# Designing a nanobody against an ArsR family regulator

A proline sits in a loop between two strands of the target, a bacterial ArsR family transcriptional regulator. The starting binder, a 122-residue nanobody, meets this proline with its framework and its CDR2 and CDR3 loops, and also reaches the flanking strands and a nearby helix. All structures and changes in binding described here are computed, and none has been confirmed by measurement.

Target sequence: MLAATDRFETDLATLAEQAKALSHPARLRILQVLAERDECICGEIVDDLPLAQATVSRHLKKLKEAGLVQGTIDGPRVCYCLDRDALARLRGACDAFFGGLDLPAQPPSGECC

Starting nanobody: QVQLVESGGGLVQPGGSLRLSCAASGRDADLDDFELVAWFRQAPGQGLEAVATIAQFLDKIYYADSVKGRFTISRDNSKNTLYLQMNSLRAEDTAVYYCAAIYFDGSGYQYWGQGTLVTVSS

Co-folded model of the target and the binder:
């Protein structure tokens, strides 16, 4: 069945999977480190993080599986960068999701009634 | 502590085949957690050459031009083992072969085996 309901469930499932990939401070930090460069990084990510290499490796794998980073093989090395288009789409999906929740505008500071 | 142990080297005639194995063991030694696993070789009087590499998180494989079509890198996660199938061997393939791995490529491969000698000669 290809009804609009199926599209909504797919959109929510995709959003949930990507939100799950963001639900760890190490993975958020990795995305920040990658964002500091205009090109893919072949190394250096581990040097900038106060984490064991095995830990960084597992987090990169999760980010890759969620489609938020991309990489290329370069001989015996690999290079990673943000998937900036995927991240922009995630930002838009988050904006649409929260926009549909009928949330109040940011409250004015100290003013009521 | 990651340990890599190679086996399967030996003497083989030109045109023959050999399969190298690299068993990973120790704390945090699950091969699935390494971003890169690779075979390198060093022929007498030569520098170290990358022969074949798996970029595991990308599902991509690199082969040196000198071995393309003849060598195949693979892994068996249930045995935590990396393999190199070497077919159509030539005298210039004679070298000590090393298994190598790294969780994430920062400054080069961090874990190395002791090496296994492959000799291709009549």
């Amino acid at each position: 069945m290809l009804a609009a309901t199926d599209r909504f469930e797919t959109d929510l499932a995709t959003l949930a999977e990507q939100a799950k990939a963001l639900s760890h401070p190490a993975r958020l930090r990795i995305l920040q480190v990658l964002a500091e460069r205009d090109e893919c990084i072949c190394g250096e990510i581990v040097d900038d993080l106060p984490l064991a290499q095995a830990t960084v490796s597992r987090h990169l794998k999760k980010l890759k599986e969620a489609g938020l980073v991309q990489g290329t093989i370069d001989g015996p090395r690999v290079c990673y960068c943000l998937d900036r288009d995927a991240l922009a789409r995630l930002r838009g999906a988050c904006d649409a999701f929260f926009g549909g929740l009928d949330l109040p505008a940011q409250p004015p500071s100290g003013e009521c009634c | 502590q990651v340990q890599l142990v190679e086996s399967g080297g030996g003497l083989v005639q030109p045109g023959g085949s050999l399969r190298l194995s690299c068993a990973a063991s120790g704390r945090d030694a699950d091969l699935d957690d390494f971003e890169l696993v690779a075979w390198f070789r060093q022929a007498p009087g030569q520098g170290l050459e990358a022969v074949a590499t798996i970029a595991q998180f990308l599902d991509k494989i690199y082969y040196a031009d000198s071995v393309k079509g003849r060598f195949t890198i693979s892994r068996d996660n249930s045995k935590n083992t990396l393999y190199l199938q070497m077919n159509s061997l030539r005298a210039e393939d004679t070298a000590v072969y090393y298994c190598a791995a790294i969780y994430f490529d920062g400054s080069g491969y961090q874990y190395w085996g002791q090496g296994t000698l492959v000799t291709v000669s009549s």

Numbering runs sequentially along each chain, not by an antibody scheme. Each mutant is made from, and compared with, the best binder so far, called the working design.

1. L36G, K60I and Y109T alter all three CDRs. Binder L36 grazes target P76, R77 and V78, K60 rests on target I73, and Y109 hydrogen-bonds to the P76 backbone. The predicted effect is reduced engagement, so the starting design stays. No reliable pose emerges, though shortening residues 36 and 109 may remove support around the proline.

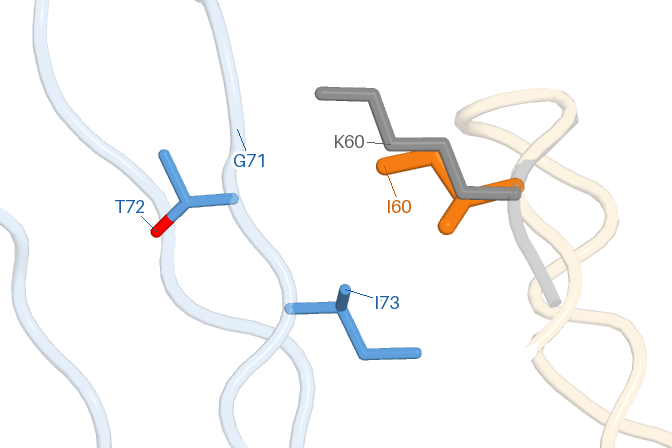
K60I beside target G71, T72 and I73, with the old side chain gray, the new one orange and target residues blue. Dashes in these pictures mark polar contacts in a single prediction; some don't hold up in repeat predictions, and the text doesn't count them.

2. I102R, Y103G and D105R rewrite CDR3. I102 has no stable partner, Y103 lies against target Q53, A54 and S57, and D105 forms a salt bridge with target R77. Carrying these substitutions, the binder is predicted to interact more strongly, and it becomes the working design. R105 hydrogen-bonds to the target backbone at V46, D47, L49 and L51, while R102 and G103 only brush the surface. Binder D33 trades target S57 and R58 for A54, and binder F34 and F40 gain target Q53 and P76, respectively. Arginine's reach and hydrogen-bond donors suit exposed loop carbonyls, a plausible source of the gain, though no substitution is tested alone.

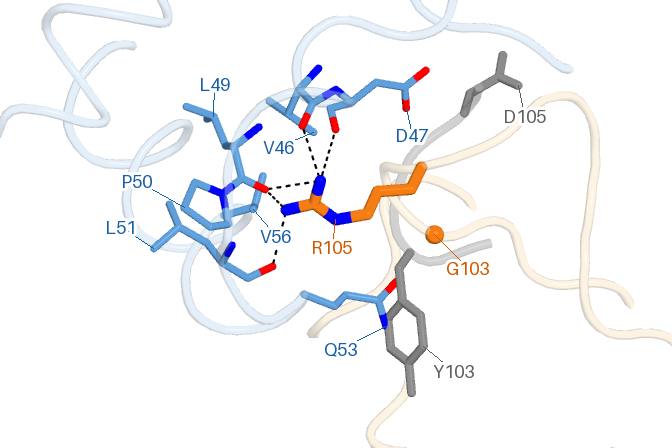
D105R and Y103G near target V46, D47, L49, L51 and Q53, with the old binder laid onto the new pose.

3. L36D, L58E and F104Y replace hydrophobic side chains. L36 touches target R77 and V78, L58 touches target K64, G71, T72 and V78, and F104 nestles among target V46, Q53, V56, S57 and L60. The mutant's modelled grip is far looser, and it is dropped. It cannot be placed reliably, but putting carboxylates where leucines were packed is probably costly.

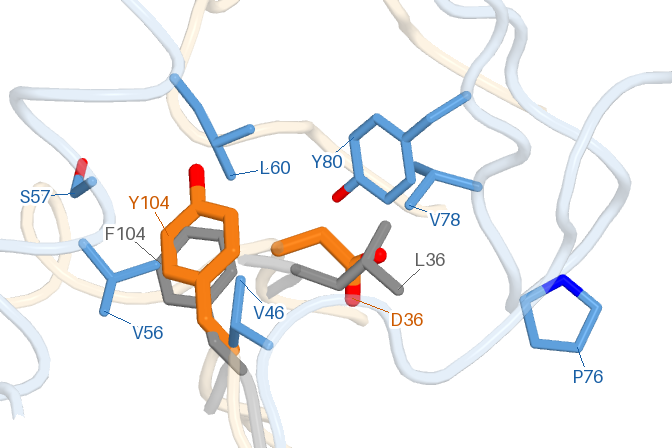
F104Y and L36D, overlaid on the earlier pose, near target V46, V56, L60, P76 and V78.

4. F104Y returns with D59R, in CDR2. F104 has the same neighbors, and D59 just reaches target K64. Affinity is estimated to be lower than the working design's, so neither is kept. R59 finds no lasting contact. Y104 retains target V56, S57 and L60 and gains a backbone hydrogen bond with Q53, but loses V46. The hydroxyl may suit this largely nonpolar patch poorly, or arginine may be unwelcome near target K64.

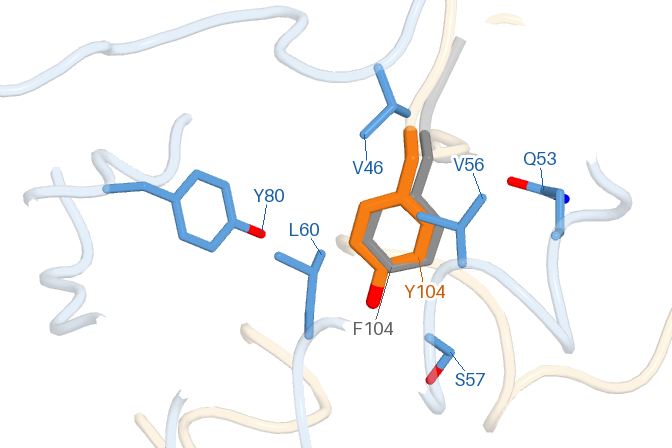
F104Y among target V46, Q53, V56, S57, L60 and Y80.

5. D33S changes a CDR1 residue resting on target A54, and I54H a CDR2 residue skimming target I73. The pair is predicted to strengthen the interaction and is carried forward. Both new residues keep the old contacts. Elsewhere, binder L36 gains target I73, while binder T53, F57 and L58 lose target I73, K61 and V78, respectively. These shifts do not explain the improvement.

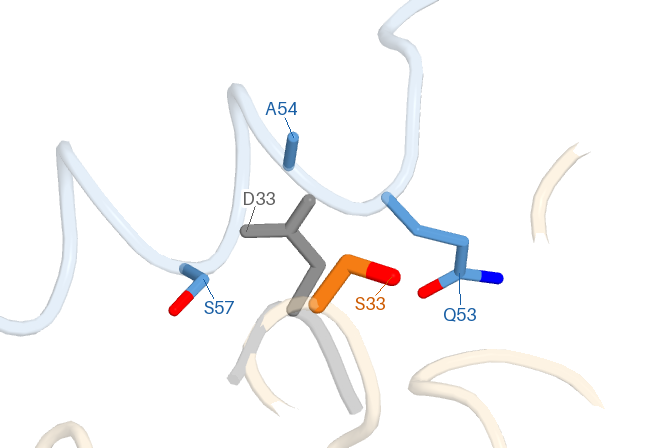
D33S beside target Q53, A54 and S57.

6. D32R, G106R and S107D change charges at lightly engaged positions: D32 brushes target S57, G106 target E44 and D47, and S107 target E44. With these substitutions, the nanobody is expected to bind far worse, and they are discarded. No dependable pose shows why. Losing glycine may strain CDR3 beside R105, and D107 may repel target E44.

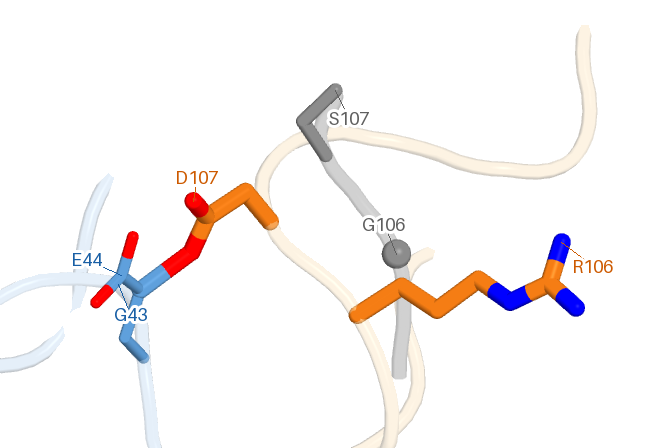
G106R and S107D near target G43 and E44.

7. F57R removes a CDR2 ring lying on target L60 and Y80, and R105Q replaces the arginine now bonded to the target backbone at L49 and L51. Predicted engagement falls sharply, leaving the working design unchanged. The binding geometry is uncertain, but the shorter, neutral glutamine may fail to reproduce arginine's bonds, and R57 would bring positive charge near target K61.

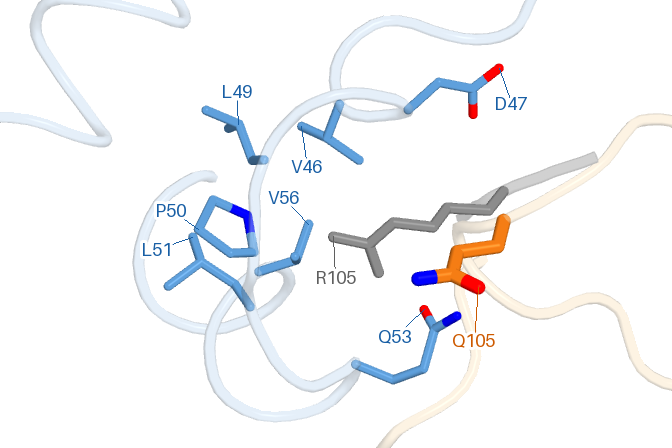
R105Q, overlaid on the earlier pose, near target V46, D47, L49 and L51.

8. A29S, S33D and F57Q come next. A29, in CDR1, has no regular partner, S33 touches target A54, and F57 lies on target L60 and Y80. This mutant forms a stronger computed interaction and becomes the working design. Q57 hydrogen-bonds to target S57 and fits against L60 and K61, S29 stays free, and D33 keeps target A54. Binder D32 gains a salt bridge to target K61, and binder A55 and L58 gain target V78 and Q70, respectively. Glutamine plausibly suits this partly polar helix face, although the credit belongs to the set.

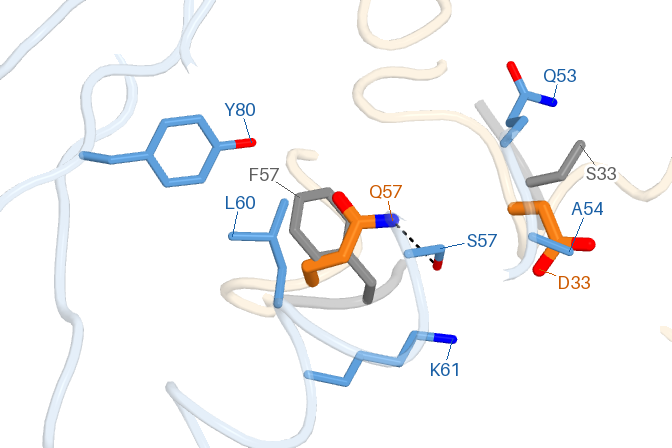
F57Q and S33D beside target A54, S57, L60, K61 and Y80.

9. Q57F and R105D restore starting residues, alongside L58I. Q57 bonds to target S57, R105 to the target backbone at V46, L49 and L51, and L58 covers target Q70, G71, V78 and Y80. The predicted grip is much looser, and the mutant is set aside. No convincing pose is found. Neither phenylalanine nor aspartate offers a side-chain donor, so lost hydrogen bonds are a likely cause.

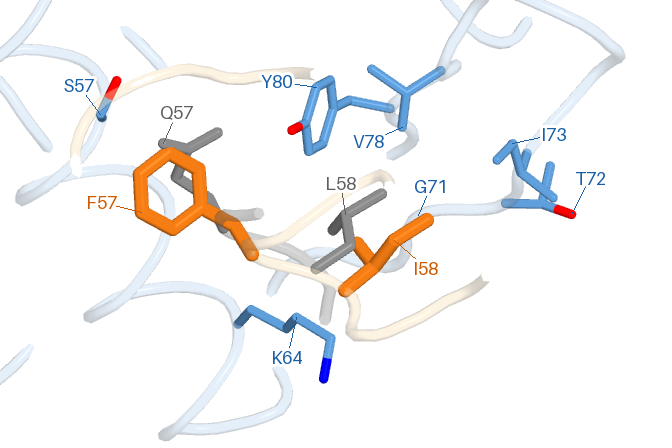
L58I and Q57F near target S57, K64, G71, V78 and Y80.

10. T53V, Y62L and F104L introduce aliphatic side chains. In CDR2, T53 touches target I73 and P76 and bonds to the G75 backbone, while Y62 covers target I73 and G75. F104 sits against the target helix from Q53 to L60. Estimated affinity is far lower, so none is retained. V53 only grazes target I73, L62 loses target G75, and L104 gains target V46 but loses L60. Binder D33 regains its salt bridge to target R58, evidently without compensating. Valine resembles threonine but lacks its hydroxyl, which may matter here, as may the missing rings.

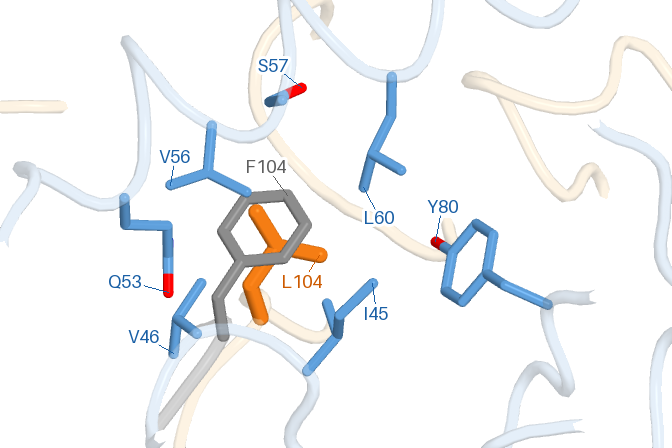
F104L among target I45, V46, Q53, V56, S57, L60 and Y80.

11. D33Y, R102S and G103R affect modest contacts: D33 rests on target A54, R102 skims target E44, and G103 skims target Q53. Together they greatly weaken the modelled interaction and are not kept. Without a trustworthy pose the cause is unclear, though bulky residues at 33 and 103 could crowd the helix in this arrangement.

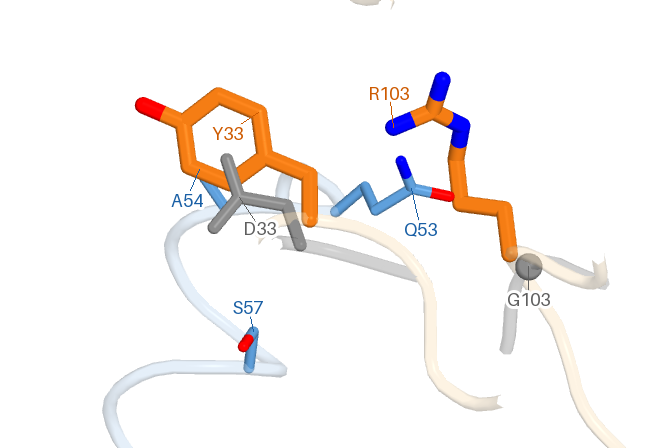
D33Y and G103R, overlaid on the earlier pose, near target Q53, A54 and S57.

12. T53Y and Y109R replace residues that hydrogen-bond to the target backbone at G75 and P76, respectively. The mutant is expected to bind far worse, and the working design stands. Y53 touches target I73 and G75 without the hydrogen bond, R109 has no steady partner, and framework F40 loses target P76. Binder R102 picks up a bond to the P76 backbone, but the close fit around the proline appears disrupted.

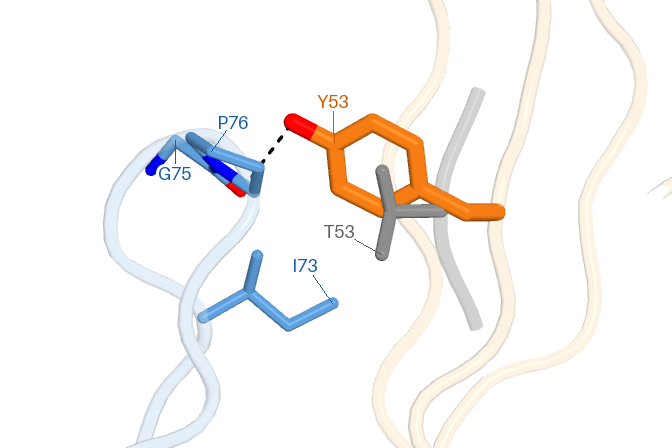
T53Y beside target I73, G75 and P76.

13. T53E, R102T and R105V involve both target loops. T53 holds the proline loop, R102 brushes target E44, and R105 bonds to the target backbone at V46, L49 and L51. The computed effect is a large drop in engagement, and the mutant is discarded. Its placement is unresolved, but valine's side chain cannot hydrogen-bond, and glutamate may be too long and too charged for threonine's niche.

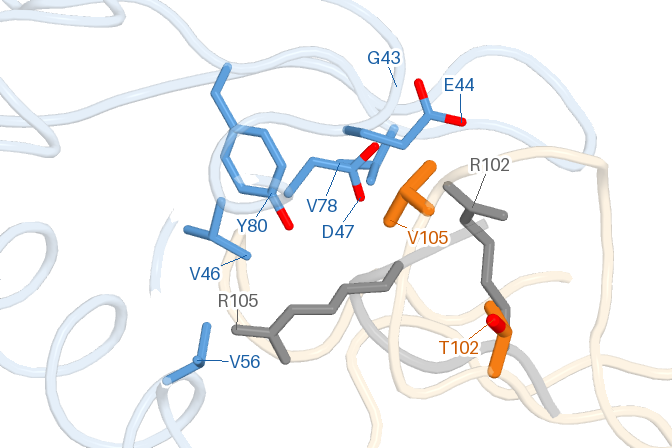
R105V and R102T, overlaid on the earlier pose, near target G43, E44, V46 and D47.

14. D32I and G106I add isoleucines where D32 pairs with target K61 and G106 lightly meets target E44 and D47. Carrying both, the binder has a much weaker predicted interaction, and neither is adopted. There is no reliable pose to inspect. The lost salt bridge could contribute, as could a branched residue where CDR3 may need glycine's flexibility.

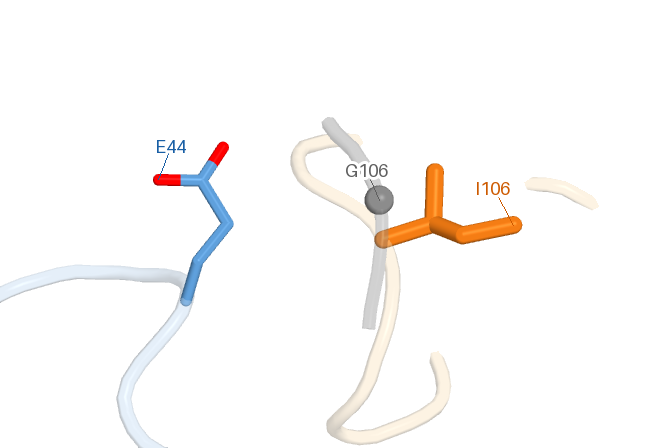
G106I near target E44.

15. D28K, L58D and Y109F span the CDRs. D28 grazes target Q53, L58 lies on the target strands, and Y109 both touches target P76 and bonds to its backbone. The modelled grip is far looser, so the working design remains. No clear pose results. As in mutant 3, an acid at 58 probably suits target V78 and Y80 poorly, and F109 lacks the hydroxyl that likely makes the backbone bond.

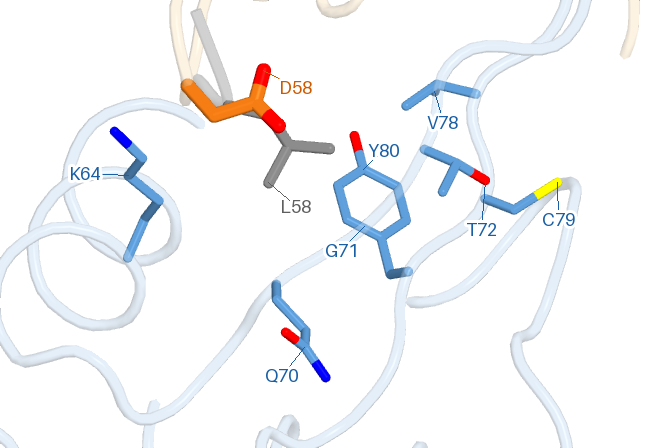
L58D, overlaid on the earlier pose, near target K64, Q70, G71, V78 and Y80.

16. L58I, R105D and Y109N change residues that meet, respectively, the target strands, the backbone around target L49, and target P76. Affinity is estimated to be far lower, and the mutant is dropped. It too lacks a dependable pose. Lost backbone bonds at both loops are a reasonable explanation, and because L58I appears only with R105D, its own effect is unknown.

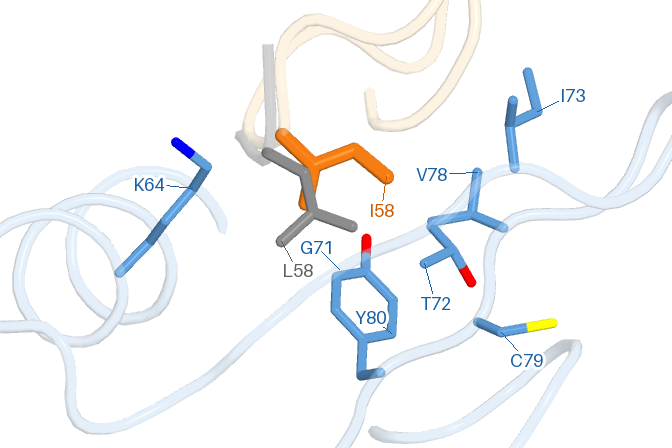
L58I near target K64, G71, T72, I73, V78 and Y80.

The best design overall is mutant 8, predicted to bind far better than the start. It carries A29S, I54H, F57Q, I102R, Y103G and D105R, with position 33 back at aspartate.

Final nanobody: QVQLVESGGGLVQPGGSLRLSCAASGRDSDLDDFELVAWFRQAPGQGLEAVATHAQQLDKIYYADSVKGRFTISRDNSKNTLYLQMNSLRAEDTAVYYCAARGFRGSGYQYWGQGTLVTVSS

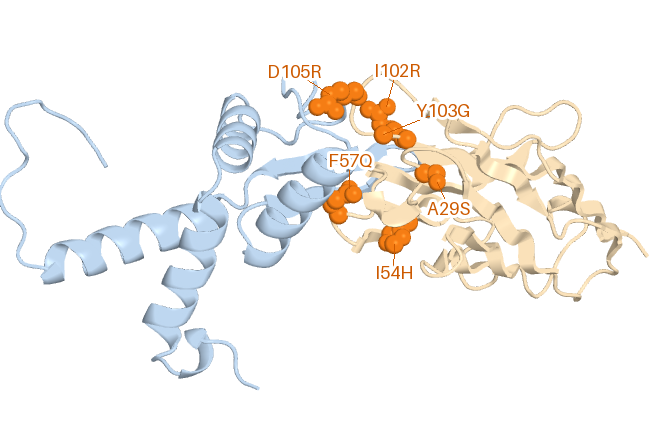
The whole final complex, with the target pale blue, the binder pale orange and side chains that differ from the start as orange spheres.

The predictions favor a binder that hydrogen-bonds to the backbone of both target loops and packs against the surface between them. Binder R105 supplies a long donor for target V46, L49 and L51. Around target G75 and P76, the preferred partners are a small hydroxyl residue at binder 53 and tyrosine at 109, supported by Y62 and framework F40 and A50. The target strands suit leucines at binder 36 and 58, with binder E35 bonding to target Y80. The helix suits phenylalanine at binder 104, glutamine at 57 and an acid at 32 opposite target K61.

The predictions disfavor acids in place of those leucines, replacement of the loop-binding side chains, tyrosine or leucine at 104, and bulk at G106. Since every mutant combines substitutions, each of these preferences remains an inference.